# Antibody Fv mutations against a Gemmataceae TIGR03067 domain-containing protein

The target was a TIGR03067 domain-containing protein from Gemmataceae.

Target sequence: MTPIAYALSVLFTLAALTAEPDSELTEFQGVWVIAEASLAGRDHLDDFKGMTLTVTDSKYQIDFKENSDKGALKIDATKKPKQIDLTTSRAGPFKGRTLPGIYEFKGGTVVLCLNSEKPDRPSAFEAKEKTPIMLLTFRREKK

Starting Fv, numbered sequentially along each chain: VH: QVQLVQSGAEVKKPGSSVKVSCKASGGSDTSPVIHWVRQAPGQGLEWIGRINTKDGNTNYNQKFKGRATITADKSTSTAYMELSSLRSEDTAVYYCARFDFVFLRYKDYWGQGTLVTVSS VL: QIQLTQSPSSLSASVGDRVTITCSASSSVSYVYWYQQKPGKAPKAWIYYTYGLLSGVPSRFSGSGSGTDYTLTISSLQPEDFATYYCQQEYNYPWTFGGGTKVEIK

A model of the two together, with the target as the first chain:
Amino acid sequence: MTPIAYALSVLFTLAALTAEPDSELTEFQGVWVIAEASLAGRDHLDDFKGMTLTVTDSKYQIDFKENSDKGALKIDATKKPKQIDLTTSRAGPFKGRTLPGIYEFKGGTVVLCLNSEKPDRPSAFEAKEKTPIMLLTFRREKK
Amino acid sequence: QVQLVQSGAEVKKPGSSVKVSCKASGGSDTSPVIHWVRQAPGQGLEWIGRINTKDGNTNYNQKFKGRATITADKSTSTAYMELSSLRSEDTAVYYCARFDFVFLRYKDYWGQGTLVTVSS
Amino acid sequence: QIQLTQSPSSLSASVGDRVTITCSASSSVSYVYWYQQKPGKAPKAWIYYTYGLLSGVPSRFSGSGSGTDYTLTISSLQPEDFATYYCQQEYNYPWTFGGGTKVEIK
């Protein structure tokens, strides 16, 4: 076995050993554009066209049409499914409210499944009919 | 916490103008868009137009284009709707409204309404 | 511009009745909002994105539909539900409202 092959194996092993919940937050960083949307068991992508999610450190901003939402983003990559909380800091009746959810990275995308109305965290990536669950896929913006 | 407070009722003669104010309080990071909607007595709702107070962009219902002017003063958090060349059919309650929507976190805010009566 | 036609324009029903209000768009609108308005008051958003109930809206209210045809349903009418209901589209400017449906309790 060549020294180069061992060095590459060690680098992959070291990268895997240093993968932590904070490395998942690093993967979230940047600008994401909506690519899929399901509400109440129905495709709604056209309704959300142009929506963006921007993550900076542990903060999010969602822009859609002429509205924006911003606040704290928290993840827990040790859970199965991995967990995400979006807590709005917007003034008004929703300030401090959290959308509990789950997330999964898939080849340049992130899938979010969020409960818009209740504190119950979704257990599966499914926007069941007659529930307030949103299933959203964001694609990383290419520059 | 978020409130929209409108100016008081007005009585106007045909051919004159009216300027209704809408002062926003609370919610400094809410939607920057203020809409104007009117309702003639016993009638339905009619959209007049809107302004985005961040960039000044407006959009008007063509029915009112040329007569309606929507403006905003960011320093006072106040939007204005001016309607010129008033006619009797412009008698209505005029509302300002704001609509905040992200991720199904929807909330509407309406002013209390301003009755404008146009009579000779 | 997109016209919204509501049916019926008014109705009278008894407490406990199932009430259905329709909203037909002149072209596809993806979704509608529904507003409730009581006499002398500003309108209040009631249902958003066709299906979503606003905070505080009773679960006896529901919305459905797609494309050009939308409905608001009250599964068991209560005395506090008498009001006029409007559908609204934001798919294109100008925003347009339906003509309204006045719901009266017998």
């Amino acid at each position: 076995m060549t020294p180069i092959a061992y060095a590459l194996s060690v680098l992959f092993t070291l990268a895997a050993l240093t993968a932590e919940p904070d490395s998942e937050l690093t993967e979230f960083q940047g600008v994401w554009v909506i690519a899929e949307a399901s509400l109440a068991g129905r495709d709604h992508l056209d309704d959300f066209k142009g929506m963006t999610l921007t993550v900076t450190d542990s903060k999010y901003q969602i822009d859609f049409k002429e509205n924006s939402d911003k606040g704290a983003l928290k993840i827990d990559a040790t859970k199965k499914p991995k967990q995400i909380d979006l807590t709005t800091s917007r003034a008004g009746p929703f300030k401090g409210r959290t959308l509990p959810g789950i997330y999964e990275f898939k080849g340049g995308t992130v899938v979010l499944c969020l409960n818009s109305e209740k504190p119950d965290r979704p257990s599966a990536f499914e926007a069941k009919e007659k529930t307030p669950i949103m299933l959203l896929t964001f694609r990383r913006e290419k520059k | 916490q978020v409130q929209l407070v409108q100016s008081g009722a007005e009585v106007k003669k045909p051919g004159s103008s009216v300027k209704v104010s809408c002062k926003a309080s609370g919610g400094s990071d809410t939607s920057p868009v203020i809409h104007w909607v009117r309702q003639a007595p016993g009638q339905g709702l009619e959209w007049i137009g809107r302004i985005n107070t961040k960039d000044g962009n407006t959009n008007y219902n063509q029915k009112f284009k040329g007569r309606a002017t929507i403006t905003a003063d960011k320093s006072t958090s106040t939007a204005y709707m001016e309607l010129s060349s008033l006619r009797s059919e412009d008698t209505a309650v005029y509302y300002c409204a704001r609509f905040d929507f992200v991720f199904l976190r929807y909330k509407d805010y309406w002013g209390q309404g301003t009755l404008v009566t146009v009579s000779s | 511009q997109i016209q919204l036609t509501q049916s019926p324009s008014s109705l009278s029903a008894s407490v406990g009745d199932r009430v259905t209000i329709t909203c037909s768009a002149s072209s596809s609108v993806s979704y509608v909002y529904w507003y409730q308005q009581k006499p002398g008051k500003a309108p209040k958003a009631w249902i958003y994105y066709t299906y979503g109930l606003l905070s505080g809206v009773p679960s006896r209210f529901s919305g459905s539909g797609s494309g050009t045809d939308y409905t608001l349903t009250i599964s068991s009418l209560q005395p506090e539900d008498f009001a006029t209901y409007y559908c609204q589209q934001e798919y294109n400017y100008p925003w347009t409202f339906g003509g309204g449906t006045k719901v009266e309790i017998k």

All complexes were computed models, so every binding outcome was a prediction rather than a measurement.

## Heavy S31Y / light Y31N

Heavy S31Y / light Y31N reduced predicted binding. In the starting parent sequence, heavy Ser31 in CDR-H1 hydrogen-bonded to target Asn67, while light Tyr31 in CDR-L1 lay against target Asp47 and hydrogen-bonded to Lys65. The mutant could not be placed reliably on the target, and neither mutation could be blamed individually.

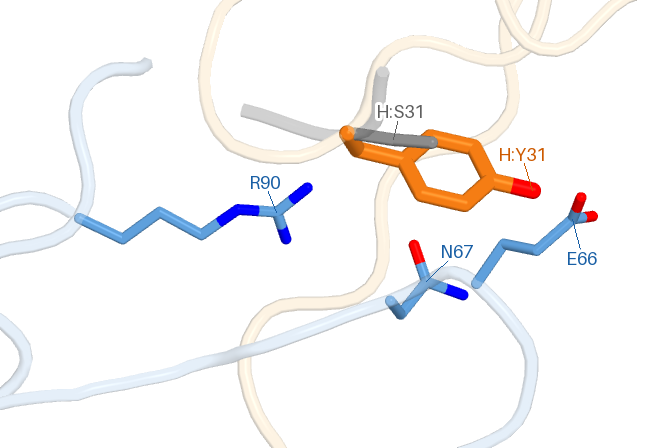
Heavy S31Y is shown near target Glu66, Asn67 and Arg90, with the old side chain gray, the new one orange and target residues blue. Each close-up shows one of several predicted models, with close polar atoms joined by dashes; the discussion ignores those that don't recur across predictions.

## Light E90D

Light E90D was predicted to be neutral and was not kept. Glu90 in CDR-L3 formed a salt bridge with target Lys65, which the shorter aspartate scarcely reached. Either that bridge contributed little, or the retained charge and small shifts elsewhere made up for it.

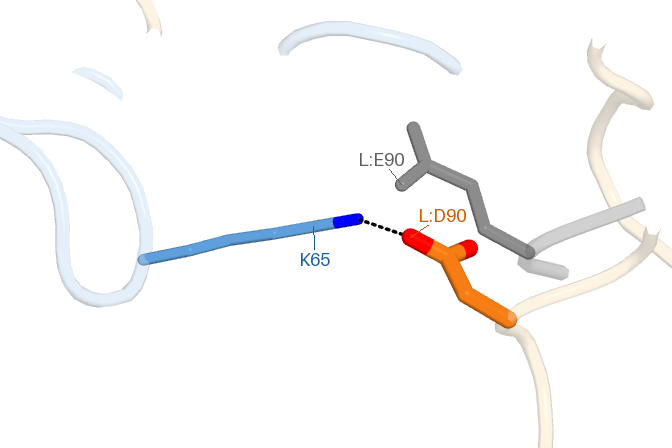
Light E90D is shown beside target Lys65.

## Heavy D100T / light Y31F

The calculation disfavored heavy D100T / light Y31F. The pair removed both the CDR-H3 carboxylate that formed a salt bridge with target Arg90 and the CDR-L1 hydroxyl available to target Lys65. Either loss could have mattered, but the mutant's model was too uncertain to show new contacts.

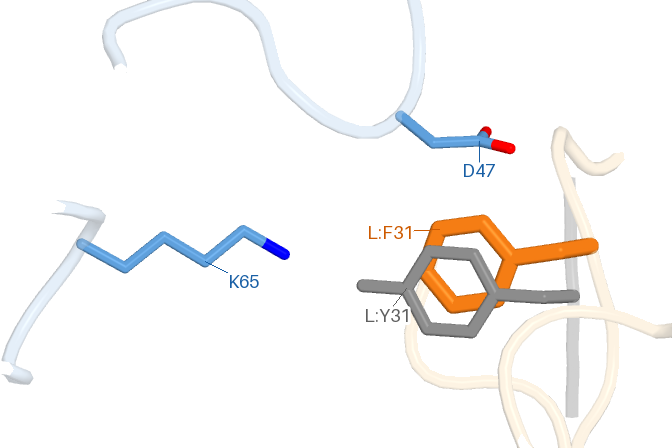
Light Y31F is shown with target Asp47 and Lys65.

## Heavy D29S/V33I

Heavy D29S/V33I was expected to be a much weaker binder. In CDR-H1, Asp29 had rested against target Lys70 and Arg90 and hydrogen-bonded to the Ala91 backbone, while heavy Val33 touched target Glu66. Lost charge and added bulk were both plausible causes, with no dependable pose to distinguish them.

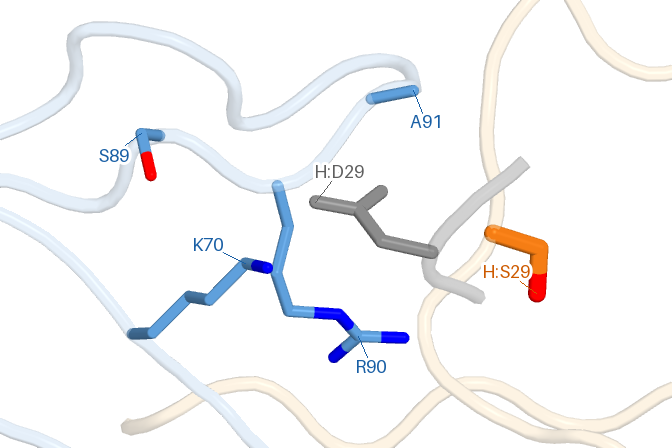
Heavy D29S is overlaid on the parent's pose, near target Lys70, Ser89, Arg90 and Ala91.

## Heavy D29E

Heavy D29E was predicted to be deleterious. Glutamate preserved the negative charge that suited target Lys70 and Arg90 but added a methylene group. No reliable pose emerged, although the result suggested that side-chain length mattered here and charge alone was insufficient.

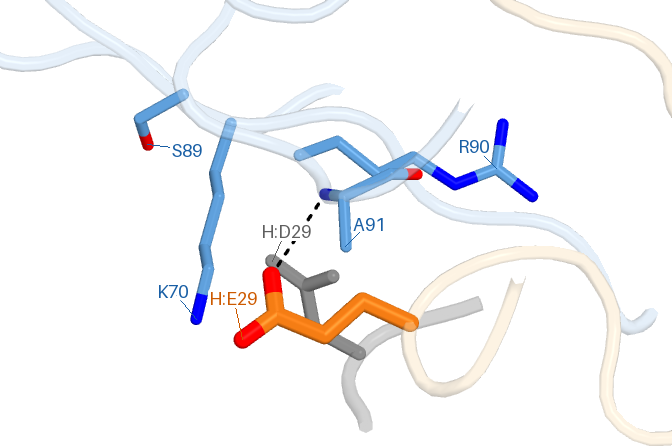
Heavy D29E is shown with target Lys70, Ser89, Arg90 and Ala91.

## Heavy D29A

Heavy D29A was predicted to destabilize the complex. Alanine offered neither a charge for target Lys70 and Arg90 nor a side-chain hydrogen bond for Ala91, and its placement was again uncertain. Together, these mutants implied that the starting Fv relied on both the size and the chemistry of heavy Asp29.

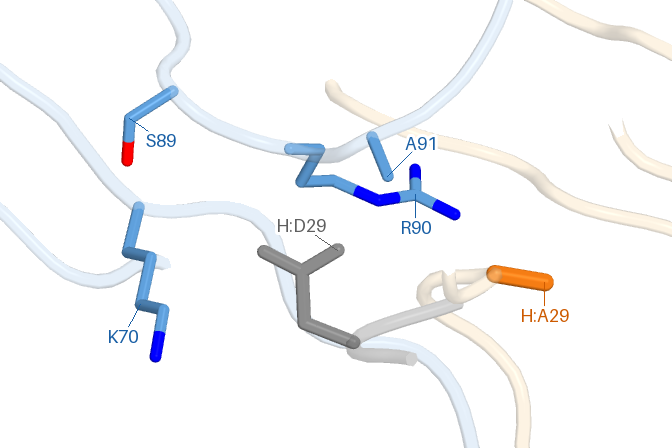
Heavy D29A is overlaid on the parent's pose, beside target Lys70, Ser89, Arg90 and Ala91.

## Heavy F103N

Heavy F103N improved predicted binding, and this mutant became the parent sequence. Phe103 in CDR-H3 had occupied a hydrophobic patch formed by target Met51, Ile62, Leu99, Met134 and Leu136. Asn103 instead lay against target Thr88 and Leu99 and hydrogen-bonded through its backbone to Asp69.

Its neighbors also shifted. Heavy Leu104 took over part of the hydrophobic patch, heavy Phe101 gained contact with target Met51 and a backbone hydrogen bond to Asn67, and heavy Asp29 formed a salt bridge with target Arg90. The benefit probably came from reseating the whole loop, which can outweigh the loss of one well-packed ring.

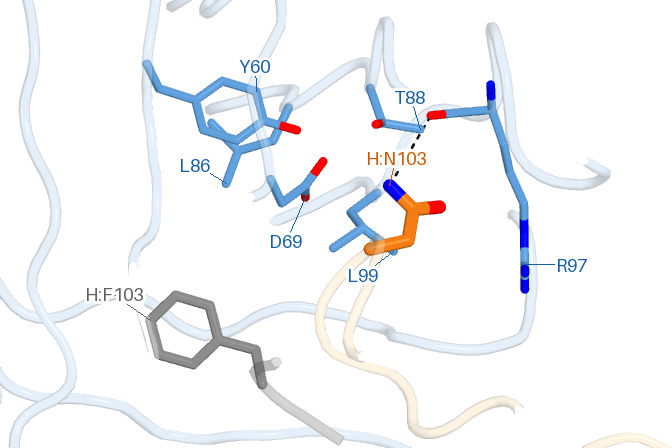
Heavy F103N is shown with the old binder overlaid on the mutant's pose, among target Tyr60, Asp69, Leu86, Thr88, Arg97 and Leu99.

## Heavy L104I

Predicted binding was reduced by heavy L104I. Leu104 contacted target Leu99, Leu114, Met134 and Leu136, whereas isoleucine kept only Leu99 and Met134. Isoleucine is equally large but branches closer to the backbone, so shape probably limited its reach across these strands.

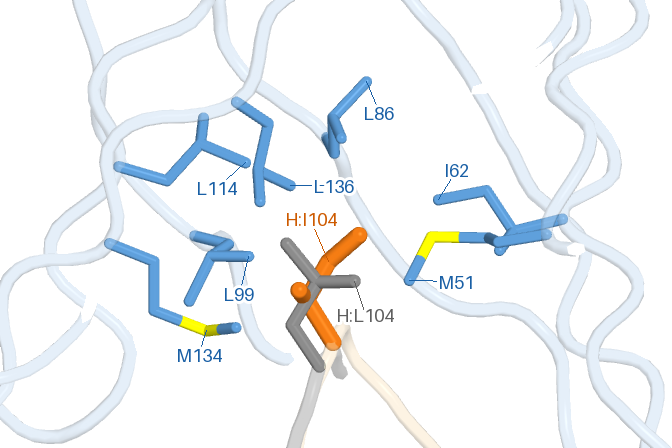
Heavy L104I is shown among target Met51, Ile62, Leu86, Leu99, Leu114, Met134 and Leu136.

## Light Y31H/G52N

Light Y31H/G52N was strongly favored by the calculation, and both mutations were carried forward. His31 stayed against target Asp47 and hydrogen-bonded to it, giving up the tyrosine's bond to target Lys65. In CDR-L2, Gly52 had only grazed target Leu39, while Asn52 packed against it and hydrogen-bonded to target His44.

Both new side chains could donate or accept hydrogen bonds, which plausibly suited this largely polar region. Neither was tested alone, so the credit belonged to the pair.

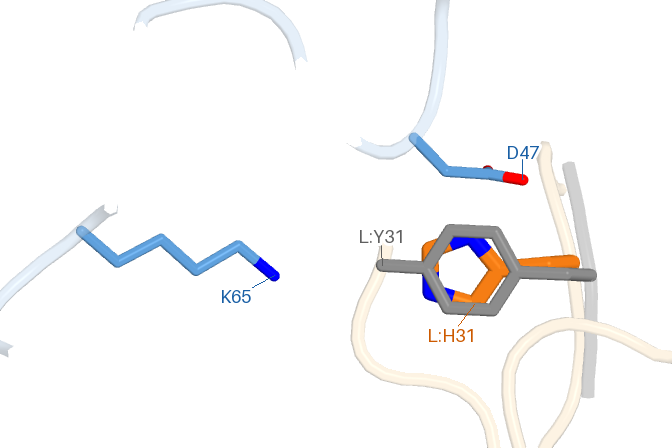
Light Y31H is shown with target Asp47 and Lys65.

## Heavy D100S

Heavy D100S was expected to give a weaker binder. Serine lost the salt bridge to target Arg90 and made only glancing contact with Asn67. Heavy Ser31 also lost its bond to target Asn67, and heavy Val102 left target Phe94, suggesting that the charge pair helped position nearby residues.

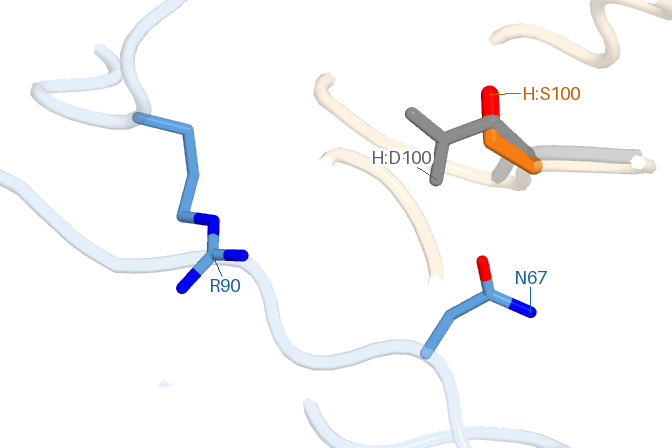
Heavy D100S is shown with target Asn67 and Arg90.

## Heavy T30D

Heavy T30D was predicted to stabilize the complex and entered the parent sequence. Thr30 had merely brushed target Arg90 and Ala91. Asp30 formed salt bridges with target Lys70 and Arg90, packed against Ser68 and Arg90, and made a backbone-to-backbone hydrogen bond with Ser68.

New hydrogen bonds also joined heavy Ser31 to target Arg90 and the heavy Phe99 backbone to target Asn67. An acid between two basic residues apparently anchored CDR-H1 well enough to offset the approach of heavy Arg98 to the similarly charged target Arg90.

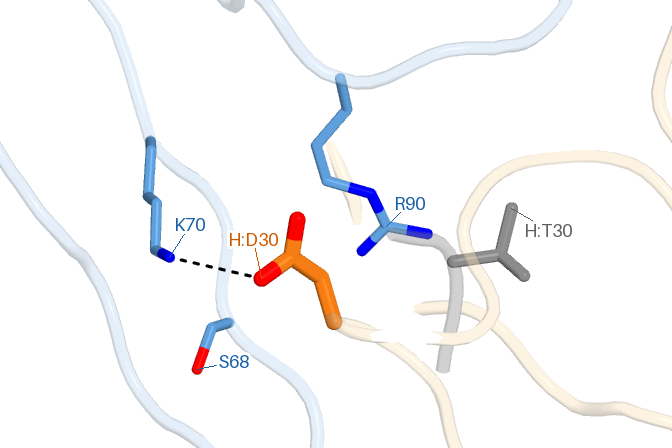
Heavy T30D is shown with the old binder overlaid on the mutant's pose, beside target Ser68, Lys70 and Arg90.

## Light Y49V

Light Y49V left predicted binding essentially unchanged, and the parent sequence kept tyrosine. Tyr49 in CDR-L2 contacted target Asp47, Phe48 and Phe64 and hydrogen-bonded to Lys65, while valine retained only Asp47. The contacts did not explain why so much could be lost at no apparent cost.

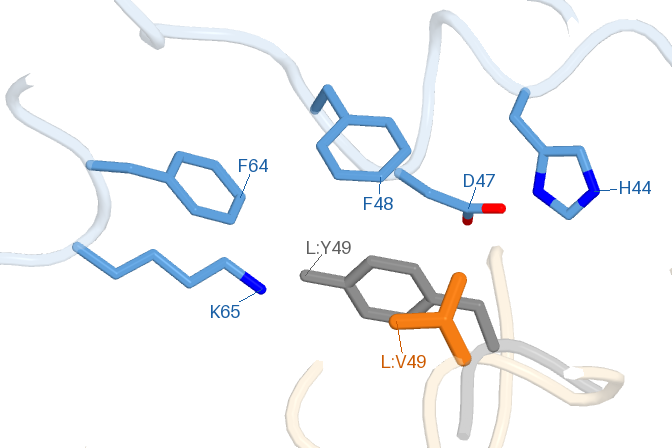
Light Y49V is shown with target His44, Asp47, Phe48, Phe64 and Lys65.

## Heavy N103Y

Heavy N103Y was disfavored by the calculation. Like asparagine, tyrosine contacted target Thr88, Phe94 and Leu99 and hydrogen-bonded to the Arg97 backbone. It added packing against Arg97, but its own backbone no longer bonded to target Asp69. Phenylalanine had lacked that bond too, suggesting that an aromatic ring here displaced the loop's main chain.

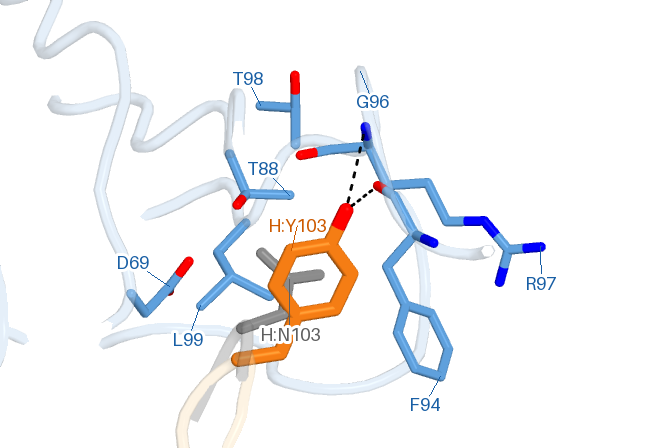
Heavy N103Y is shown with target Asp69, Thr88, Phe94, Gly96, Arg97, Thr98 and Leu99.

## Heavy F101Y/N103Y

Heavy F101Y/N103Y was predicted to be deleterious. Phe101 had nestled against target Phe48, Met51, Phe64 and Asn67, with a backbone hydrogen bond to Asn67, whereas Tyr101 touched only target Phe64 and Lys65. Heavy Tyr103 bonded to neither target Asp69 nor Arg97, and heavy Asp30 lost its bridge to target Lys70. The hydroxyl at position 101 may have suited its nonpolar surroundings poorly, but N103Y was already disfavored alone.

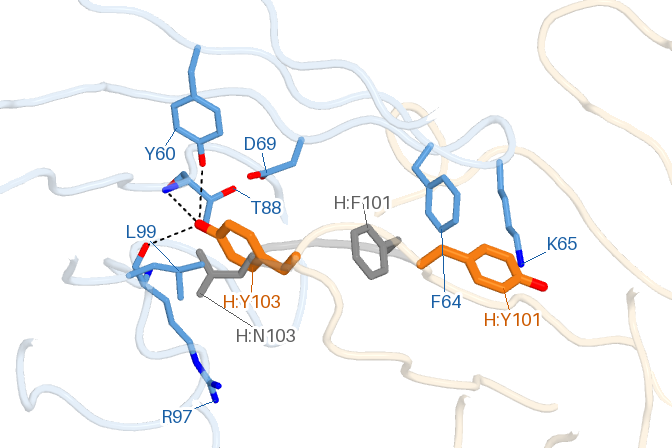
Heavy F101Y/N103Y is shown with target Tyr60, Phe64, Lys65, Asp69, Thr88, Arg97 and Leu99.

## Heavy V102I/N103L

Heavy V102I/N103L was predicted to be neutral and was not adopted. Ile102 kept valine's contacts with target Thr88, Arg90 and Phe94 and added Asp69. Heavy Leu103 lost the hydrogen bond to target Arg97 but preserved the backbone bond to Asp69, packing against Leu86, Thr88, Arg97 and Leu99. Position 103 therefore seemed not to require a polar side chain, although the two mutations could have offset each other.

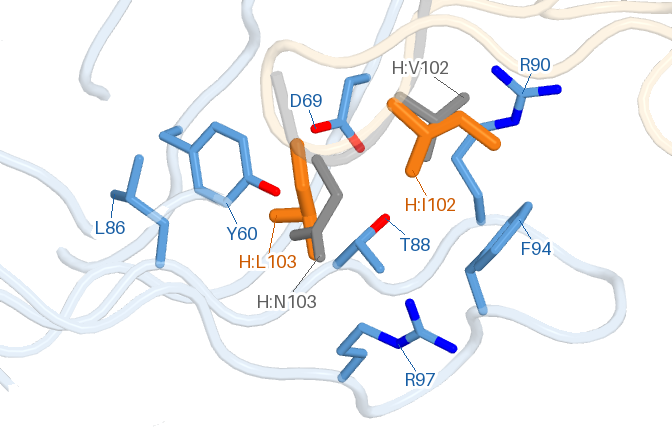
Heavy V102I/N103L is shown with target Tyr60, Asp69, Leu86, Thr88, Arg90, Phe94 and Arg97.

## Heavy D30L/N103V

Predicted binding was greatly reduced by heavy D30L/N103V. Leu30 still touched target Arg90 but lost both salt bridges and the backbone bond to Ser68. Heavy Val103 kept only target Leu99, with no hydrogen bond to Asp69 or Arg97. Loosening two loops at once probably explained the size of the effect, though their shares were unknown.

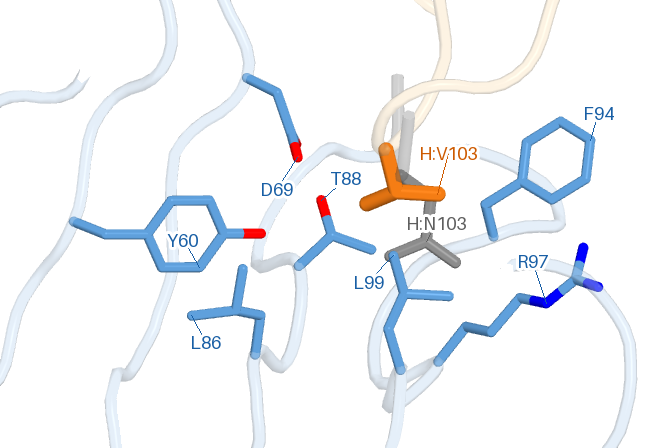
Heavy N103V is shown with target Tyr60, Asp69, Leu86, Thr88, Phe94, Arg97 and Leu99.

## Heavy D30K/S31T

Heavy D30K/S31T was predicted to destabilize the complex. Lys30 lost the aspartate's bonds to target Ser68, Lys70 and Arg90, keeping only a marginal contact with Arg90. Heavy Thr31 preserved serine's hydrogen bonds to target Asn67 and Arg90. Charge reversal beside a basic patch was thus the likelier cause, although no mutant isolated it.

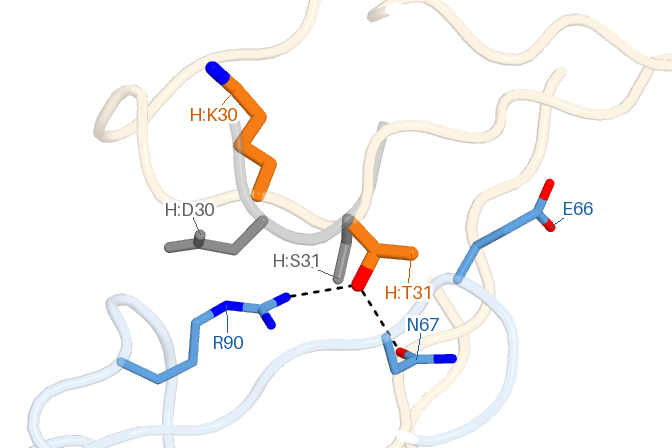
Heavy D30K/S31T is shown with the old binder overlaid on the mutant's pose, near target Glu66, Asn67 and Arg90.

## The final design and the target's preferences

The best design combined heavy T30D/F103N with light Y31H/G52N. It was expected to be a much stronger binder than the starting Fv, and its interface was modeled with confidence.

Final sequence: VH: QVQLVQSGAEVKKPGSSVKVSCKASGGSDDSPVIHWVRQAPGQGLEWIGRINTKDGNTNYNQKFKGRATITADKSTSTAYMELSSLRSEDTAVYYCARFDFVNLRYKDYWGQGTLVTVSS VL: QIQLTQSPSSLSASVGDRVTITCSASSSVSHVYWYQQKPGKAPKAWIYYTYNLLSGVPSRFSGSGSGTDYTLTISSLQPEDFATYYCQQEYNYPWTFGGGTKVEIK

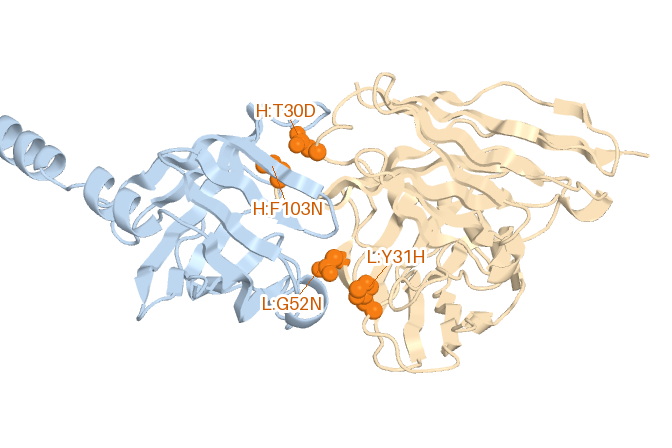
The whole final complex is shown with the target pale blue, the binder pale orange and the side chains that differ from the start as orange spheres.

The predictions favored acidic side chains facing the target's basic patch, with heavy Asp30 bridging target Lys70 and Arg90 and heavy Asp100 pairing with Arg90. Heavy Asp29 was preferred there in the starting Fv, although it was not among the final contacts. Nearby, heavy Ser31, Arg50 and Asn52 supplied polar partners for target Glu66 and Asn67.

In CDR-H3, the favored arrangement set heavy Phe101 against target Phe48, Met51 and Phe64, and heavy Leu104 on the hydrophobic strands around target Leu99, Met134 and Leu136. Between them, heavy position 103 did best with a medium-sized residue whose backbone could bond to target Asp69: asparagine, or leucine alongside heavy Ile102.

On the light chain, the calculation favored the hydrogen-bonding pair His31 and Asn52, introduced near target Asp47 and His44, although of the two only His31 remained among the final contacts. Light positions 49 and 90 tolerated the smaller residues tried.

The predictions argued against replacing the heavy-chain aspartates near target Arg90, placing an aromatic ring at heavy 103, or using isoleucine at heavy 104. Valine at heavy 103 and tyrosine at heavy 101 were also suspect, but were seen only in double mutants.